The target is an ArnR1-like winged helix-turn-helix domain-containing protein from the TACK group: MIFYLSVSPPERSLIIEVEGKSYELDWRRIAVLLALRWVRFNALPLARFQTIETDPGKLRALVEELKAMKLIEEFTVGRSSIIYLTEEGVKVAVKIENIARESRLLQEQLSSSGMNYKV

The starting design is a 74-residue minibinder: MSKKEKLLKELLENLDFEKYFKEAQKLVDEGEIDEDEADEIIIEGAIVYVVYLLHSLAGKPEEFIKELKKELNQ

A model of the two together, with the target as the first chain:
């Protein structure tokens, strides 16, 4: 199921730093990395990502940018493309997961203690 | 209500992304959904996760969840 959002996704990017390298990623690029992180073998057919970006040209550009960052790789089987996380892509995806987990824990701590705490 | 809709509704009530992904994998393992359906569930969960994360960093996580709950209850 593709859900329609009446609330637009934020148009801001995150800057993710891993081992001295910085990656600027918008919500679509982050969603691609997380989806790949959570599936078996960290790989999906390119066509699956049409729910994230419906314009084929923009989807290709998104994939080429992630490849240029060396966060994903692509191989072709017939006319189908499979994209998968590189080792660096896994590290970036895990970092993003940790940011979200730490933010939730901070909110829970603030609710119970009433103190400000930044991660 | 489909299995996908049930999982998404539960996710929006408790914000437990780990449970959401584990339950999707369990449904595949039990033969209740196929791999294509599981891929779709995982991608939809990833979209919710990242949009929730970005709204949280902007200090407004609840407004996105509230609006999505409205869409699902219609």
């Amino acid at each position: 199921m593709i859900f329609y959002l009446s609330v637009s996704p934020p148009e801001r990017s995150l800057i993710i730093e891993v081992e001295g390298k910085s990656y600027e990623l918008d919500w679509r690029r982050i969603a691609v990395l997380l989806a790949l992180r959570w599936v078996r073998f960290n790989a999906l057919p390119l066509a699956r990502f049409q729910t994230i970006e419906t314009d084929p040209g923009k989807l290709r550009a998104l994939v080429e940018e992630l490849k240029a960052m060396k966060l994903i790789e692509e191989f072709t089987v017939g006319r189908s493309s499979i994209i998968y996380l590189t080792e660096e892509g896994v590290k970036v995806a895990v970092k993003i997961e940790n940011i979200a987990r730490e933010s939730r824990l901070l909110q829970e701590q603030l609710s119970s203690s009433g103190m400000n705490y930044k991660v | 209500m489909s299995k996908k809709e049930k999982l998404l509704k539960e996710l929006l009530e408790n914000l437990d992304f780990e449970k959401y992904f584990k339950e999707a994998q369990k449904l595949v393992d039990e033969g209740e959904i196929d791999e294509d359906e599981a891929d779709e569930i995982i991608i939809e969960g990833a979209i919710v996760y990242v949009v929730y994360l970005l709204h949280s960093l902007a200090g407004k996580p609840e407004e996105f969840i509230k609006e999505l709950k409205k869409e699902l209850n219609q």

The site is a largely hydrophobic surface formed by target Trp27, Ile30, Ala31, Leu34, Ala35 and Trp38, bordered by the target's N-terminal loop and its Arg40 and Arg48. The binder lays its third helix across this surface, with support from helices 2 and 4. All structures here, and all judgments of whether a change strengthens, weakens or preserves binding, are computed rather than measured.

The L8D variant is set against the starting design, and its predicted binding is inferior. Neither residue at this helix 1 position holds a target contact. Aspartate may disturb the binder's own hydrophobic packing, and the starting design remains the current lead.

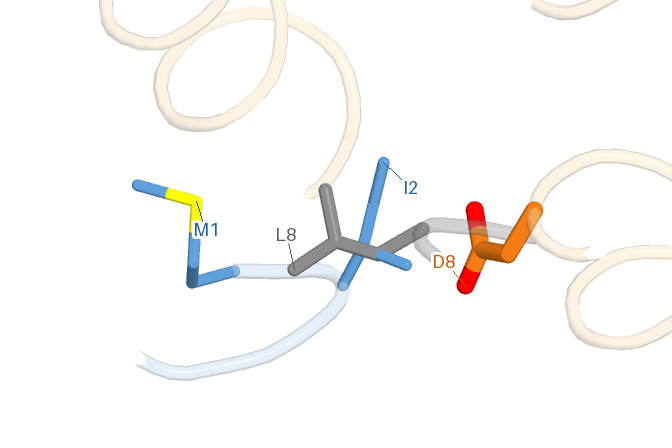
L8D is shown near target Met1 and Ile2, with the old side chain gray, the new one orange and target residues blue. These views use one predicted model apiece and draw its polar contacts as dashes; only those that persist from model to model count as bonds in the text.

I42T+I43L is evaluated for its effect on binding, and the computed call is unfavorable. In binder helix 3, Thr42 keeps target Trp38 and Val39 but loses Ala35, while Leu43 trades target Leu44 for Phe49. A smaller, more polar residue at 42 plausibly suits this nonpolar patch less well, though either change could be responsible.

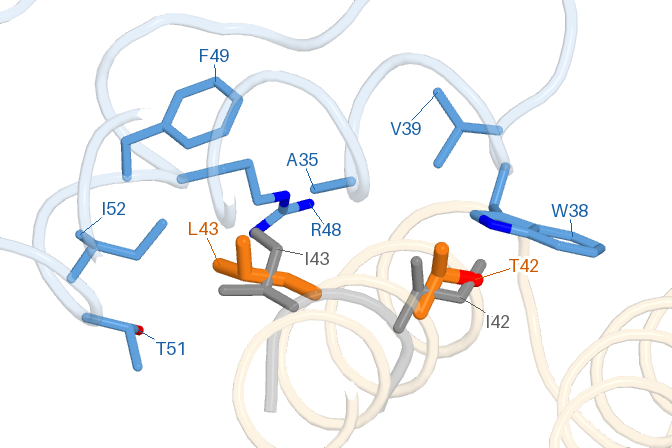
I42T+I43L is shown with target Ala35, Trp38, Val39, Arg48, Phe49 and Ile52.

Given G45F, the variant is expected to fall short of the current lead. The phenylalanine in helix 3 only grazes target Trp38, as glycine did. Binder Leu12 gains a contact with target Phe3, but the ring itself appears to add bulk with little return.

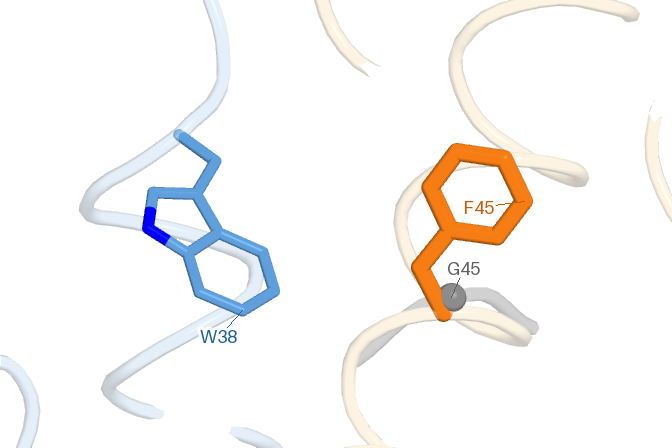
G45F is shown beside target Trp38.

Set against the current lead, A46L is predicted to bind far more weakly. Binder Ala46, in the middle of helix 3, nestles against target Leu34, Ala35 and Trp38. With leucine the complex cannot be modelled reliably, suggesting that only a small side chain fits.

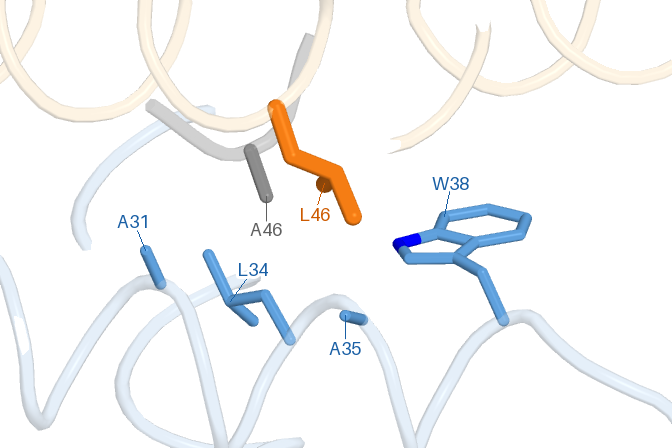
A46L is shown among target Ala31, Leu34, Ala35 and Trp38.

For E40L+V50L, the predicted effect is strongly unfavorable. In the current lead's helix 3, Glu40 hydrogen-bonds to the backbone of target Met1, and Val50 rests against target Trp27, Ile30 and Ala31. The variant has no dependable binding mode. Losing the hydrogen bond, crowding position 50, or both could explain this.

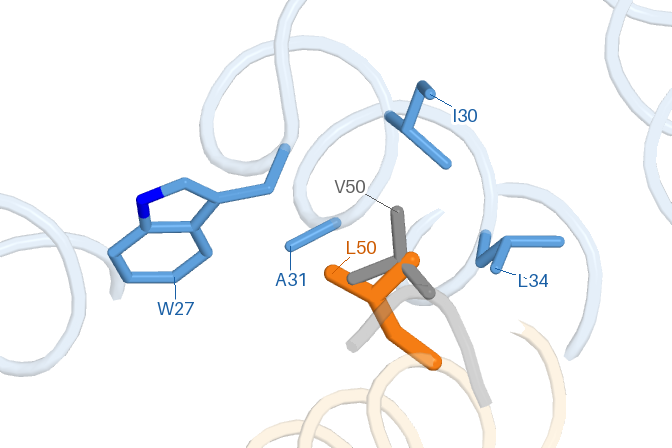
V50L is shown with target Trp27, Ile30, Ala31 and Leu34.

With E5D, the design is expected to roughly equal the current lead. This helix 1 position keeps its charge and makes no lasting target contact in either form. Binder Glu71 loses its hydrogen bond to the backbone of target Ser6 at no evident cost, and the change is not kept.

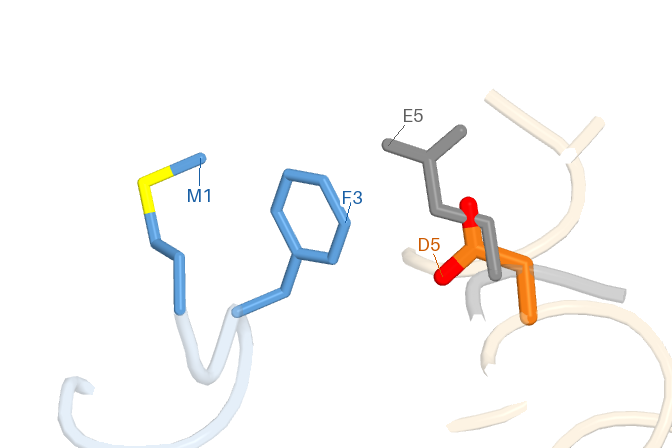
E5D is shown with target Met1 and Phe3.

The A46W+F64L variant is compared with the current lead, and its modelled binding is far inferior. No convincing placement on the target emerges. Binder Phe64, in helix 4, only brushed target Leu5, whereas Ala46 sat within the interface. Given the A46L result, the bulky tryptophan is the likelier cause, although F64L may contribute.

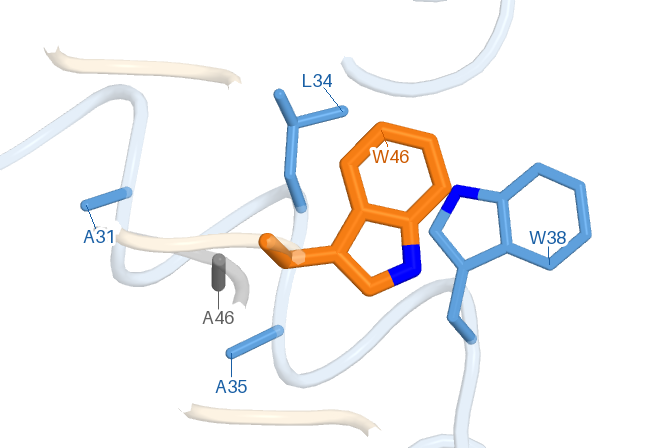
A46W is shown among target Ala31, Leu34, Ala35 and Trp38.

V28A+V50L is evaluated, and the computed call is strongly unfavorable. Binder Val28, in helix 2, has no stable target contact, while Val50 faces target Trp27, Ile30 and Ala31. Both designs containing V50L lack a reliable bound structure, which casts suspicion on the longer leucine without isolating it.

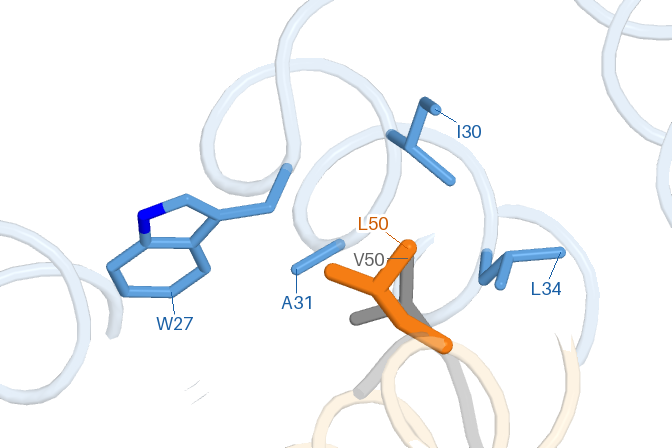
V50L is shown facing target Trp27, Ile30, Ala31 and Leu34.

Given Q25H, the variant is expected to surpass the current lead by a wide margin. Gln25, in binder helix 2, scarcely reached target Arg40. Histidine lies against target Val39 and Arg40 and hydrogen-bonds to the backbone of Trp38, while its own backbone bonds to Arg40. A flat ring that can both pack and hydrogen-bond seems well suited to this edge of the site. Although some contacts elsewhere lapse, including binder Leu15's backbone bond to target Arg104, this design becomes the current lead.

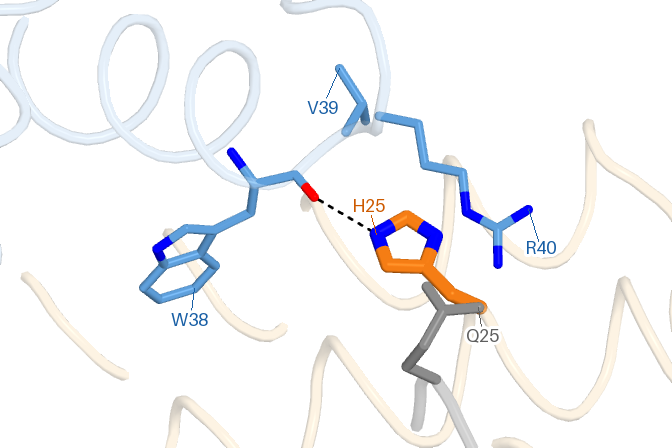
Q25H is shown with target Trp38, Val39 and Arg40.

Against this new lead, G45V is predicted to be inferior. Valine makes fuller contact with target Trp38 than glycine did, but binder Phe17 loses that ring and the salt bridges rearrange. Since phenylalanine also fares worse here, a side chain at 45 may interfere with how the helices settle around target Trp38.

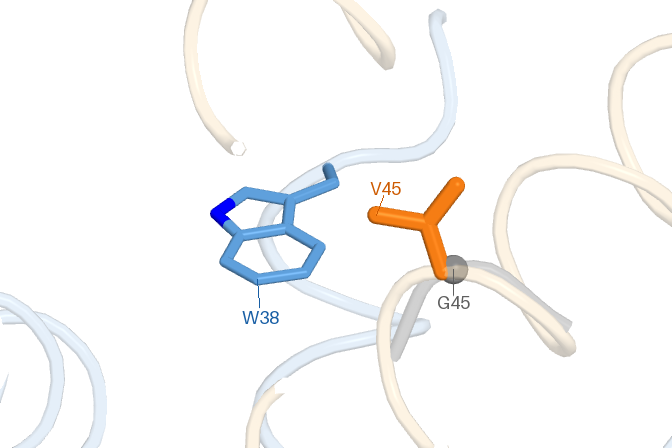
G45V is shown beside target Trp38.

For F17M, the computed call is neutral. This helix 2 residue switches from target Trp38 to Leu34. Binder Glu18 picks up target Trp38 and a salt bridge to Arg101 but nears the like-charged Glu97, while binder Tyr49 loses target Leu34 and Trp38. Gains and losses appear to cancel, and Phe17 stays.

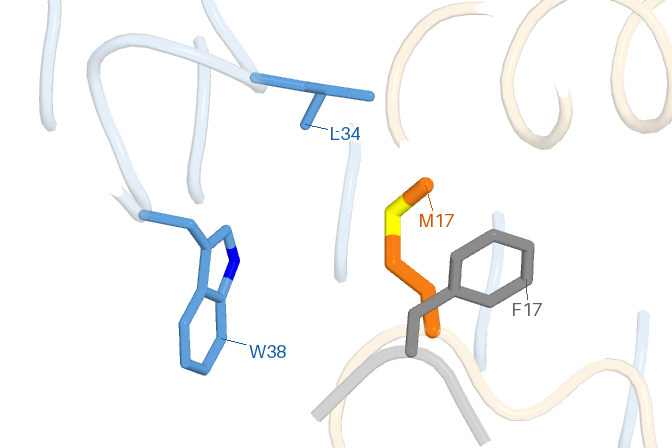
F17M is shown with target Leu34 and Trp38.

With L15M, the design is expected to bind better than the current lead. Neither residue at this loop position contacts the target steadily in this comparison, so the benefit is probably indirect. Binder Glu18 now meets target Trp38, binder Glu35 forms a salt bridge with target Arg40, and the backbone of binder Asp36 bonds to target Arg48, while some hydrophobic contacts are lost. Met15 is carried forward with His25.

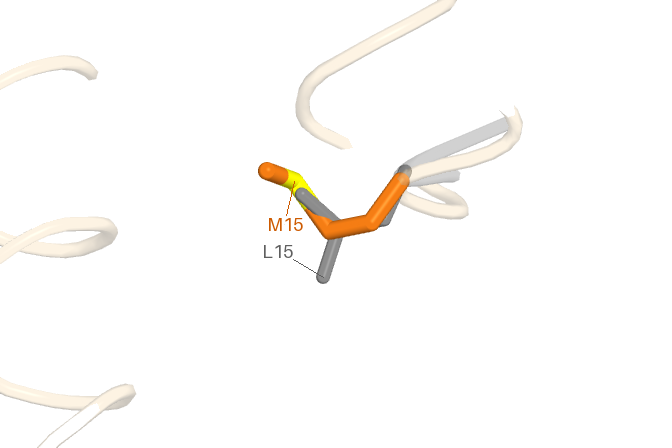
L15M is shown with no target residue close enough to draw.

The I42M+L53I variant is set against the current lead, and its predicted binding is weaker. In helix 3, Met42 loses target Ala35, as threonine did, while Ile53 keeps target Ala100 and adds Ile99. The contacts gained with L15M disappear. Isoleucine may fit position 42 best, but the two changes cannot be separated.

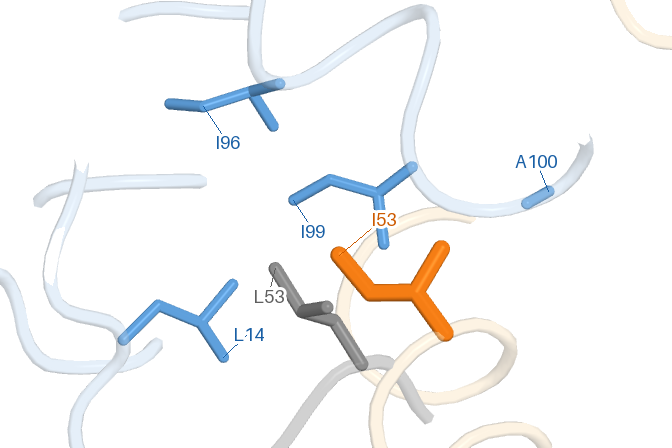
L53I is shown with target Leu14, Ile96, Ile99 and Ala100.

E40K is assessed, and the prediction is unfavorable. Binder Glu40 hydrogen-bonded to the backbone of target Met1, whereas lysine finds no steady partner, and the contacts gained with L15M again vanish. A positive charge is probably unwelcome near the target's N-terminus and Arg48.

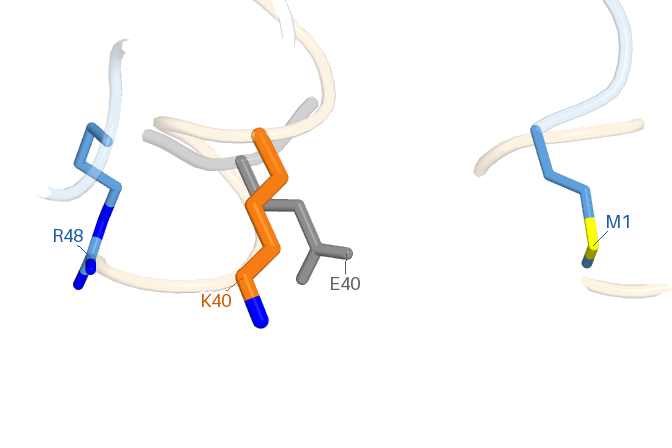
E40K is shown with target Met1 and Arg48.

Given V50F, the variant is expected to fall far short of the current lead. Phenylalanine keeps target Trp27 and Ile30 but exchanges Ala31 for Leu14. Nearby, binder Val48, Leu54 and His55 lose target Phe3, Trp27 and Pro10, respectively. Together with the V50L designs, this suggests that a residue larger than valine unseats helix 3.

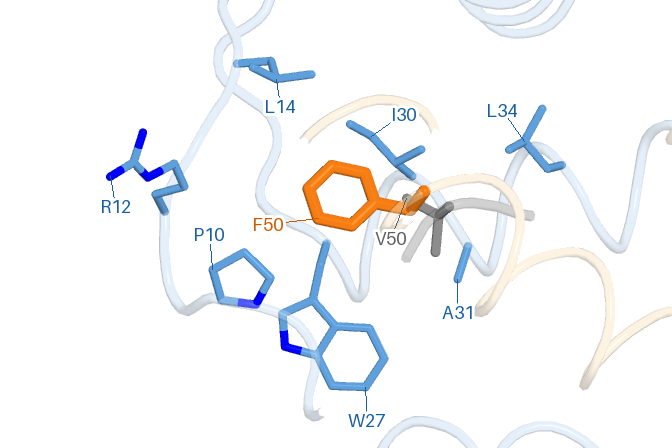
V50F is shown with target Pro10, Leu14, Trp27, Ile30 and Ala31.

Compared with the current lead, D36N+E44G is far inferior in modelled binding. Asn36 still hydrogen-bonds to target Arg48 but cannot form aspartate's salt bridge. Gly44 gives up glutamate's light contact with target Met1, Ile2 and Phe3, and may loosen helix 3. Either change, or the combined loss of negative charge, could account for the drop.

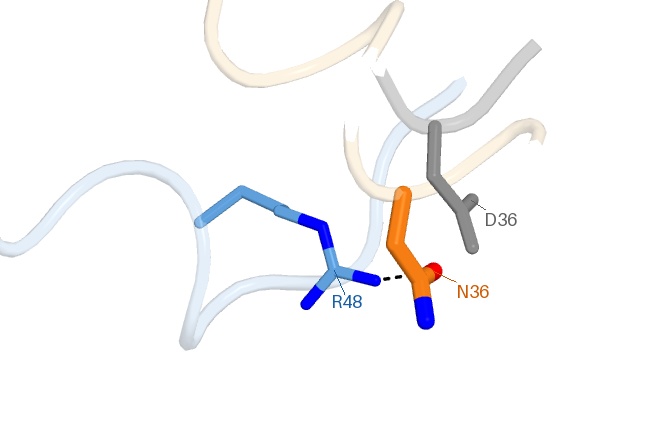
D36N is shown beside target Arg48.

V51K+H55F is evaluated, and the computed call is favorable. In helix 3, Val51 touched only target Pro9, and His55 only target Pro10. Lys51 runs along target Leu5, Pro9 and Trp27 and hydrogen-bonds to the backbones of Leu5 and Val7, while Phe55 covers target Val7 through Pro10. Lysine's long chain and amino tip likely suit a loop with exposed carbonyls, and aromatic rings pair well with proline. The changes share the credit, and both are kept.

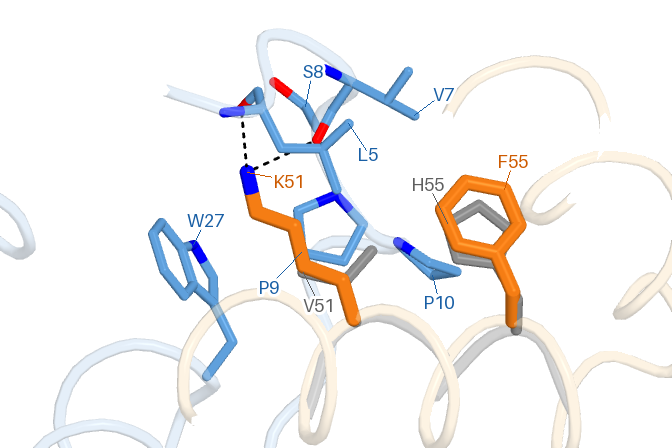
V51K+H55F is shown with target Leu5, Val7, Ser8, Pro9, Pro10 and Trp27.

The best design overall carries L15M+Q25H+V51K+H55F. Its interface is modelled with confidence, and it is predicted to bind far better than the start.

Its sequence is: MSKKEKLLKELLENMDFEKYFKEAHKLVDEGEIDEDEADEIIIEGAIVYVKYLLFSLAGKPEEFIKELKKELNQ

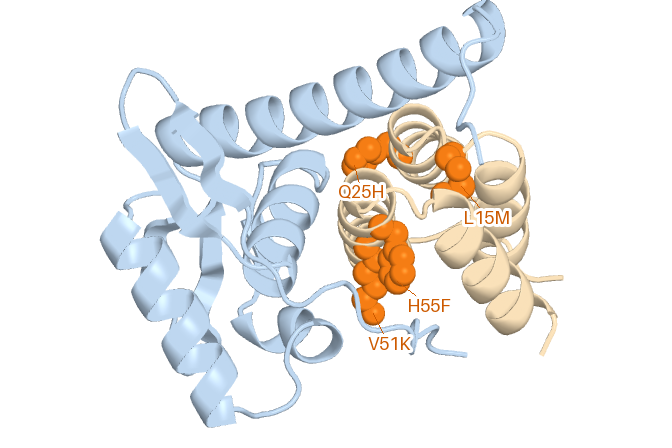
The whole complex is shown with the target pale blue, the binder pale orange and the side chains of L15M+Q25H+V51K+H55F as orange spheres.

For this target, the predictions favor a closely fitting hydrophobic helix with small side chains at its center: binder Ala46 against target Leu34 and Ala35, binder Val50 against target Trp27, Ile30 and Ala31, and glycine at 45. Binder Ile42 and Ile43 extend that surface. At one edge, they favor histidine at 25 to engage target Trp38 through Arg40, with acidic residues at 35, 36 and 39 facing target Arg40 and Arg48. At the other, they favor lysine at 51 together with phenylalanine at 55 along the target's N-terminal loop. Methionine at 15 also appears to help, probably indirectly, though its backbone bonds to target Arg104 in the final model.

The predictions argue against added bulk at binder positions 45, 46 and 50, aspartate at 8 and lysine at 40. Less certainly, because the changes came in pairs, they also discourage replacing Ile42 or removing the acids at 36 and 44.